The target is an HTH MarR-type domain-containing protein from Nocardiopsis; the sequence shown may be one domain of it.

Target sequence: MAGRSSRYWLQHLDRLIDGGFDRMLEGRGLTRRHWQIVHSLNQEPLSVQDLETRVAPFLADDVSDLAPDIDELRERGWVVSRTDGRLALTDKGESVHDELWQEVQDHRARVTQDISAEEYQATVDVLSRMAGNEERR

Starting 67-residue minibinder: MSSSPEDIALLRRFLRVFERAVDRDDDEAANIAQAGYLVLMAGGVDGPEAEAIKAQFKELRERRRRR

Predicted complex (target, then binder):
């Protein structure tokens, strides 16, 4: 019965999948909240209120406003206020977003290398059924 | 673009199973839920809802470690 535990492998995968992006953001002086703002504005311009609504309700129960984070992104020249009051990415902000997004996609591709879509879906299906069994206990 | 409602629903399901398993000290159920979470993250589930659920997973994982 040699080998590392399932818990060890799950912790290792978690560090590889999730931690890699956090470390890259930290290297650029960015937080996950900065990323969420930039990624949301990449999709469409948003009012401060709509941005907070989109991002904040899915954080922990401790709700905080995004004004300090938005101010930092304005200072970097990545975010501007439009005349209609909505926030938008500048050309510089769009370029930074695209670079970060490419790194996310490259990381995901490396993690799933040589795993077929069929294998991935079968894995999801099996885990979903196991979760269903646990929910009924 | 944000992930599909189906992917988010599944991620939320794994979160519910994980939370219950941690509360009951049920290691096997916790491993199942964590594996489901990790597979969905590797498959590219993304967006504000996914990030919120990921944060809750991290909090629960820390609680589990302290026990």
């Amino acid at each position: 019965m040699a080998g590392r535990s399932s818990r060890y492998w799950l912790q290792h995968l978690d560090r590889l999948i999730d931690g890699g992006f956090d470390r890259m953001l930290e290297g650029r002086g960015l937080t996950r909240r900065h990323w969420q703002i930039v990624h949301s504005l990449n999709q469409e311009p948003l009012s401060v209120q709509d941005l907070e609504t989109r991002v904040a309700p899915f954080l922990a129960d401790d709700v905080s406003d995004l004004a300090p984070d938005i101010d930092e992104l304005r200072e970097r020249g990545w975010v501007v206020s439009r005349t209609d009051g909505r926030l938008a990415l500048t050309d510089k902000g769009e370029s930074v977003h695209d670079e970060l997004w490419q790194e996310v996609q490259d990381h995901r591709a490396r993690v799933t290398q040589d795993i077929s879509a069929e294998e991935y879906q079968a894995t999801v299906d099996v885990l979903s059924r196991m979760a269903g069994n646990e929910e009924r206990r | 673009m944000s992930s599909s409602p189906e992917d988010i629903a599944l991620l939320r399901r794994f979160l519910r199973v994980f939370e219950r398993a941690v509360d009951r000290d049920d290691d096997e159920a916790a491993n199942i839920a964590q594996a489901g979470y990790l597979v969905l993250m590797a498959g590219g589930v993304d967006g504000p809802e996914a990030e919120a659920i990921k944060a809750q997973f991290k909090e629960l994982r820390e609680r589990r470690r302290r026990r």

The target site is mostly helical, combining nonpolar residues such as Leu10, Ile17, Val111 and Leu127 with charged ones such as Asp14, Asp18, Arg108 and Glu135. All structures and effects described here come from computation rather than experiment. Each variant mutates the parent, meaning the best binder design so far.

## Variant 1

Problem: What do p.Ala42Glu in helix 2 and p.Arg64Tyr in helix 3 do?

Solution: They are predicted to weaken binding, so the parent stays. Glu42 reaches target Ile17 and Val111, which alanine only grazes, but brings a possibly unfavorable charge near target Asp18. Tyr64 replaces a like-charge approach to target Arg7 with a hydrogen bond, while binder Leu38 loses its packing.

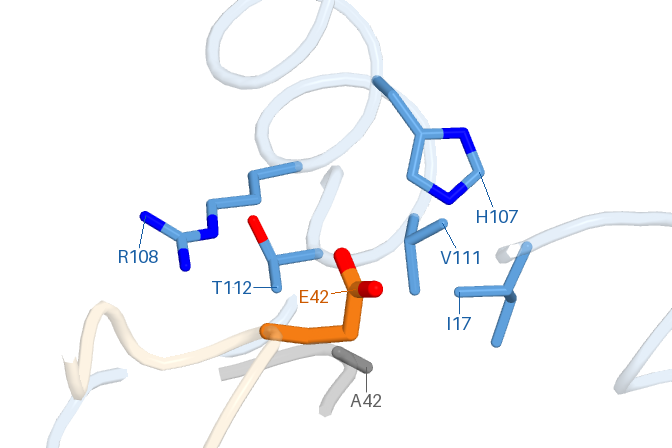
p.Ala42Glu (old side chain gray, new orange) beside target Ile17 and Val111 (blue). In every panel, a dashed line is a polar contact in that particular model; the text follows the consensus of the predictions, so the two can differ.

## Variant 2

Problem: How do the loop mutation p.Asp25Glu and p.Asn31Asp in helix 2 fare?

Solution: The pair is predicted to be neutral and is not kept. Position 25 makes no lasting contact either way. Asp31 still touches target Leu10 and adds a salt bridge to target Arg7, perhaps offset by binder Lys58 losing its bridge to target Asp18.

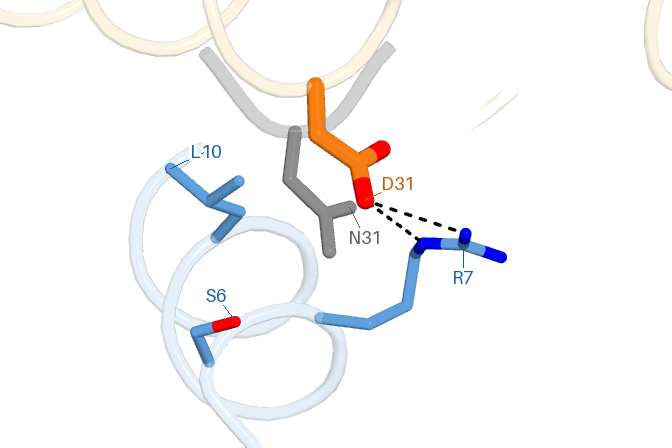
p.Asn31Asp with target Ser6, Arg7 and Leu10.

## Variant 3

Problem: What follows from N-terminal p.Met1Leu plus p.Ala35Val in helix 2?

Solution: This variant underperforms in silico and is dropped. Position 1 remains outside the interface. Val35 meets target Leu10 and Leu127 as alanine does, although its branched side chain may suit a helix less well. Binder Tyr37 gains a hydrogen bond, and binder Asp27 loses a salt bridge.

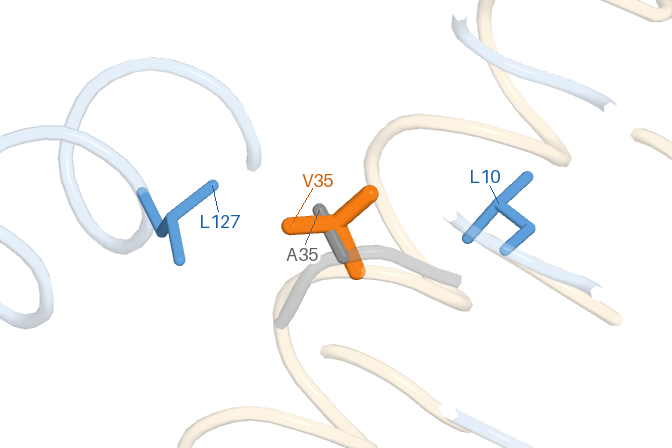
p.Ala35Val with target Leu10 and Leu127.

## Variant 4

Problem: What happens with p.Met41Asp in helix 2 and p.Val45Tyr in the following loop?

Solution: The result is a poorer predicted binder, and the parent stands. Where methionine only brushes target Arg108, Asp41 forms a salt bridge and a backbone hydrogen bond, but it also approaches acidic target Asp18. Tyr45 adds bulk with little contact. Either mutation could be responsible.

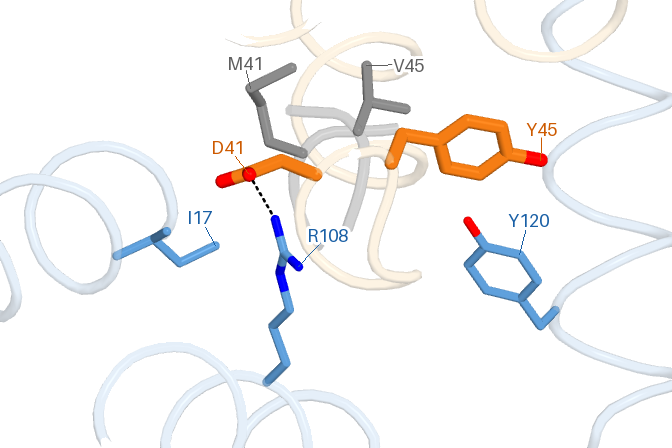
p.Met41Asp and p.Val45Tyr with target Ile17, Arg108 and Tyr120.

## Variant 5

Problem: What is the effect of p.Lys58Arg in helix 3?

Solution: It is predicted to strengthen binding and is carried forward. Lysine's salt bridge to target Asp18 disappears in this model, while arginine rests against target Arg32. Flat guanidinium groups can stack despite their like charges, which may explain the gain.

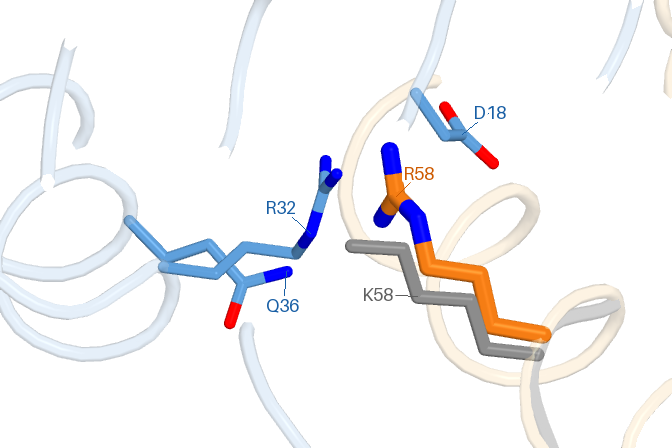
p.Lys58Arg with target Asp18, Arg32 and Gln36, the old binder overlaid on the new pose.

## Variant 6

Problem: How do p.Ala42Leu in helix 2 and p.Arg61Lys in helix 3 perform?

Solution: The variant outperforms the parent in silico and replaces it. Leu42 turns marginal contact into packing against target Ile17, Val111 and Thr112, plausibly filling this largely nonpolar patch without glutamate's charge. Lys61 preserves salt bridges to target Asp14 and Asp18. Neither mutation is tested alone.

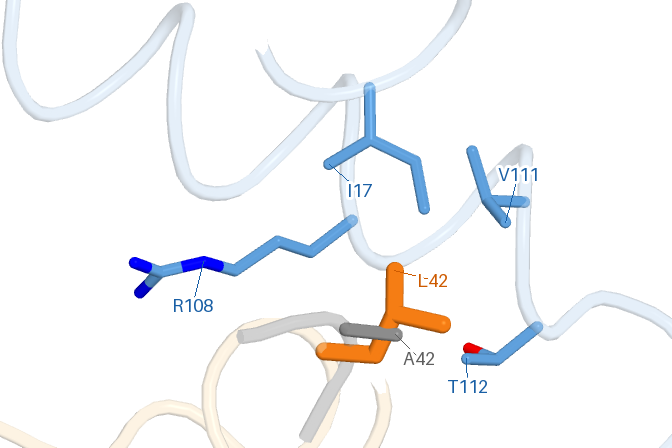
p.Ala42Leu with target Ile17, Val111 and Thr112.

## Variant 7

Problem: What does p.Arg13Pro in helix 1 do?

Solution: It is predicted to be deleterious and is discarded. Arginine's hydrogen bond to target Ser128 and salt bridge to target Glu135 vanish, as does binder Leu10's packing. Lacking a backbone amide hydrogen, proline probably also distorts the helix.

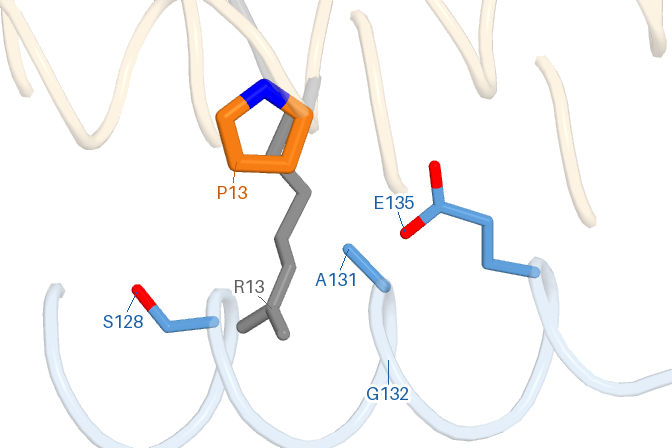
p.Arg13Pro with target Ser128 and Glu135.

## Variant 8

Problem: How does p.Pro48Glu in helix 3 compare with the parent?

Solution: It is a poorer predicted binder and is set aside. Glu48 keeps proline's contact with target Arg54 and adds a salt bridge. Losses elsewhere may outweigh this: binder Arg13's hydrogen bond to target Ser128, and binder Ala55's contact with target Val55.

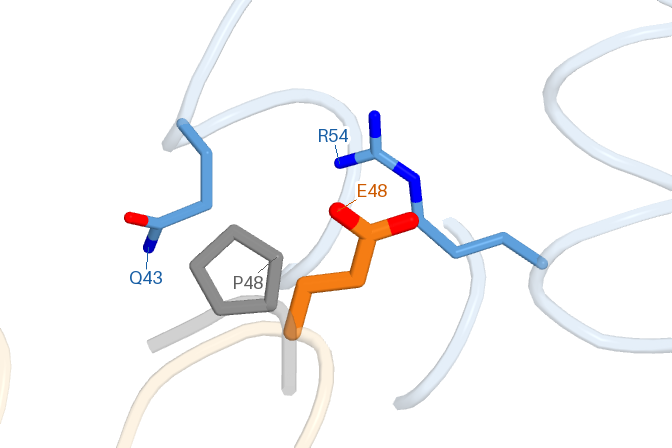
p.Pro48Glu with target Gln43 and Arg54.

## Variant 9

Problem: What comes of p.Gln34Asp in helix 2?

Solution: Predicted binding is essentially unchanged, so the parent stays. Glutamine's contact with target Leu10 gives way to a negative charge near target Asp14. That looks unfavorable, and the contacts do not explain the tolerance.

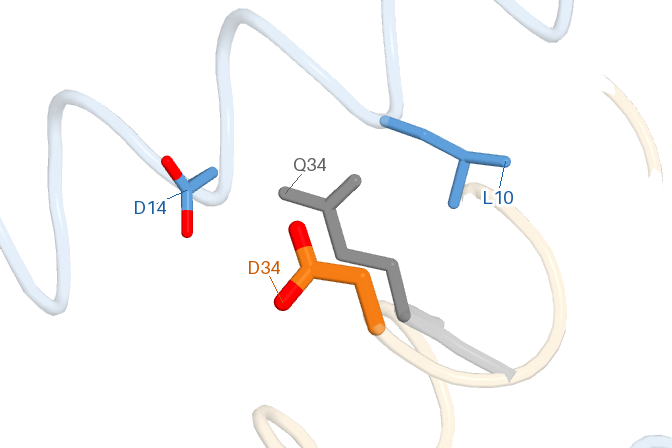
p.Gln34Asp with target Leu10 and Asp14.

## Variant 10

Problem: What results from p.Ala35Arg in helix 2 with p.Ala55Glu in helix 3?

Solution: They are predicted to weaken binding greatly and are rejected. Arg35 retains contact with target Leu127 and reaches target Leu10. Glu55 stays on target Pro57 but trades target Val55 for Phe58. Both put charges against nonpolar surfaces, where shedding water is probably costly.

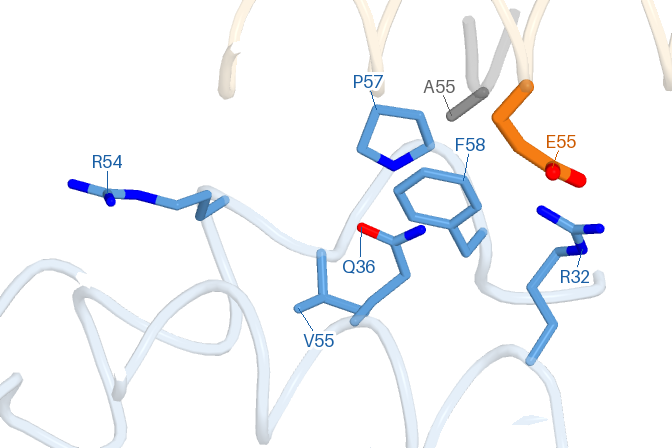
p.Ala55Glu with target Val55, Pro57 and Phe58.

## Variant 11

Problem: How does p.Met41Asp in helix 2 fare alongside p.Arg63Phe in helix 3?

Solution: This is a better predicted binder and becomes the parent. Asp41 keeps methionine's backbone hydrogen bond to target Arg108, and both it and binder Asp46 gain salt bridges to that arginine. Arg63 skims target Phe58, whereas Phe63 has no stable partner. The contrast with variant 4 suggests that the accompanying mutation or the changed parent matters.

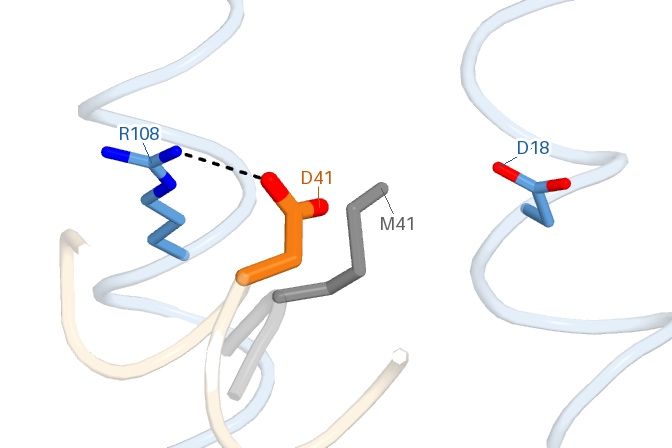
p.Met41Asp with target Asp18 and Arg108.

## Variant 12

Problem: What do p.Leu38Phe in helix 2 and p.Arg58Ser in helix 3 do?

Solution: Together they underperform in silico, and neither is kept. Position 38 shifts from target Asp14 to Ile17. Serine appears too short to replace arginine's packing against target Arg32, and it cannot maintain the salt bridge this parent makes to target Asp18.

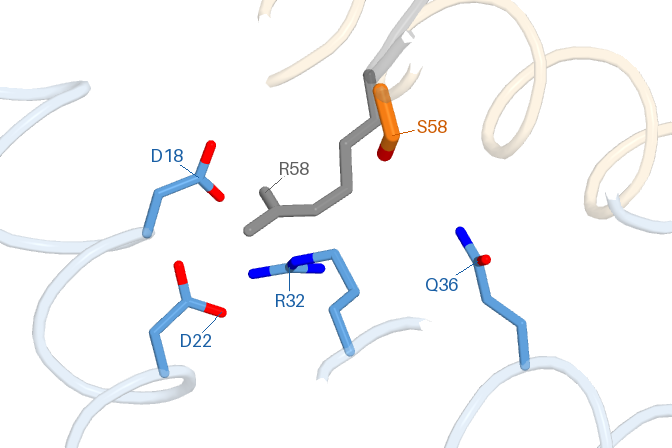
p.Arg58Ser with target Asp18, Arg32 and Gln36.

## Variant 13

Problem: What is the outcome of p.Glu51Tyr in helix 3?

Solution: Weaker binding is predicted, leaving the parent in place. Tyrosine keeps glutamate's contact with target His39, reaches target Arg54 and hydrogen-bonds to the backbone of target Gln36. However, binder Asp46 leaves target Trp101 and Arg108 for His39, which may cost more than tyrosine adds.

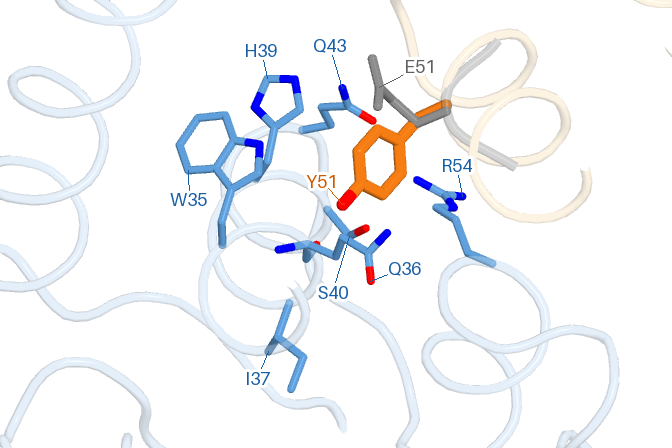
p.Glu51Tyr with target Gln36, His39 and Arg54.

## Variant 14

Problem: How do p.Phe14Val and p.Arg20His, both in helix 1, affect the design?

Solution: They give a far poorer predicted binder and are dropped. Valine loses the aromatic ring's packing against target Leu127, Ser128 and Ala131. Histidine loses arginine's hydrogen bonds to the target backbone at Glu134 and Arg137. Both losses likely loosen this helix's hold.

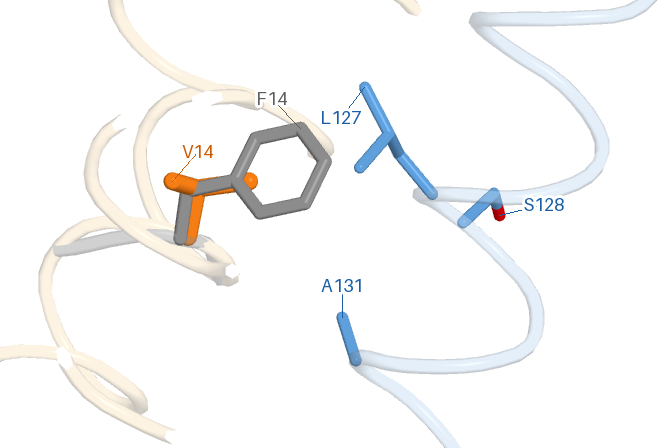
p.Phe14Val with target Leu127, Ser128 and Ala131.

## Variant 15

Problem: What happens when helix 2 takes p.Gly36Ala and p.Leu38Val?

Solution: The pair is predicted to be deleterious and is not retained. Ala36 meets target Leu127 more fully than glycine, and Val38 adds target Ile17 while keeping target Asp14. Yet binder Leu10 and Ala35 lose their packing, suggesting that the helices sit differently.

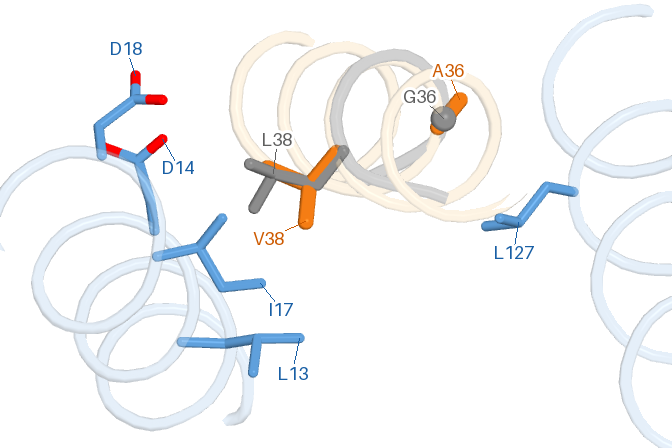
p.Leu38Val and p.Gly36Ala with target Asp14, Ile17 and Leu127.

## Variant 16

Problem: What follows from p.Glu28Pro in helix 2 and the loop mutation p.Asp46Ile?

Solution: The variant underperforms severely in silico, so the parent stays. Ile46 still touches target Trp101 but forfeits the salt bridge to target Arg108, and several helix 3 contacts disappear. Neither residue at position 28 engages the target steadily, though proline could alter the backbone.

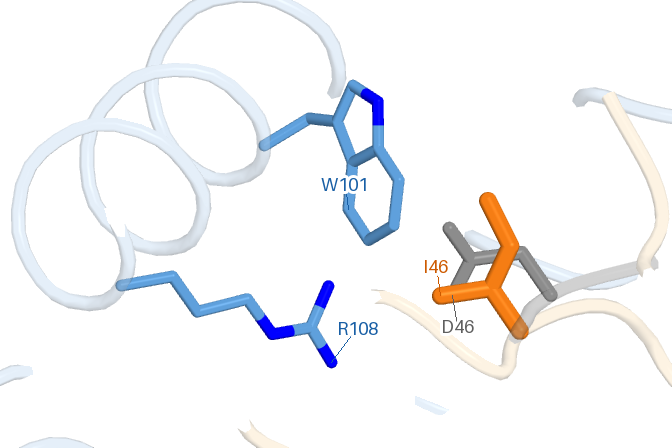
p.Asp46Ile with target Trp101 and Arg108.

## What the target wants

The best design carries p.Met41Asp, p.Ala42Leu, p.Lys58Arg, p.Arg61Lys and p.Arg63Phe. It is a far better predicted binder than the start, with a confidently modelled interface.

Final sequence: MSSSPEDIALLRRFLRVFERAVDRDDDEAANIAQAGYLVLDLGGVDGPEAEAIKAQFRELKEFRRRR

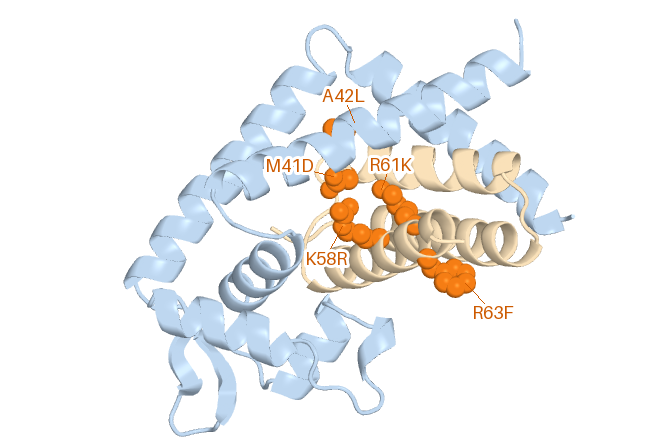
The final complex, with the target pale blue, the binder pale orange and side chains that differ from the start as orange spheres.

The predictions favor well-fitted nonpolar side chains: an aromatic ring at binder position 14 and a small residue at 35 against target Leu127, and leucine at 42 against target Ile17 and Val111. Binder Ile32 and Val39 add packing but are never varied.

Around these, the models favor binder Arg13 and Arg20 along the target's C-terminal stretch, aspartates at binder positions 41 and 46 facing target Arg108, and binder Arg58 and Lys61 facing the acidic patch of target Asp14 and Asp18. Many of these preferences are inferred from paired mutations.

The predictions argue against proline within helix 1, charges on nonpolar patches, shortening side chains that hold the target, and new contacts that displace established ones.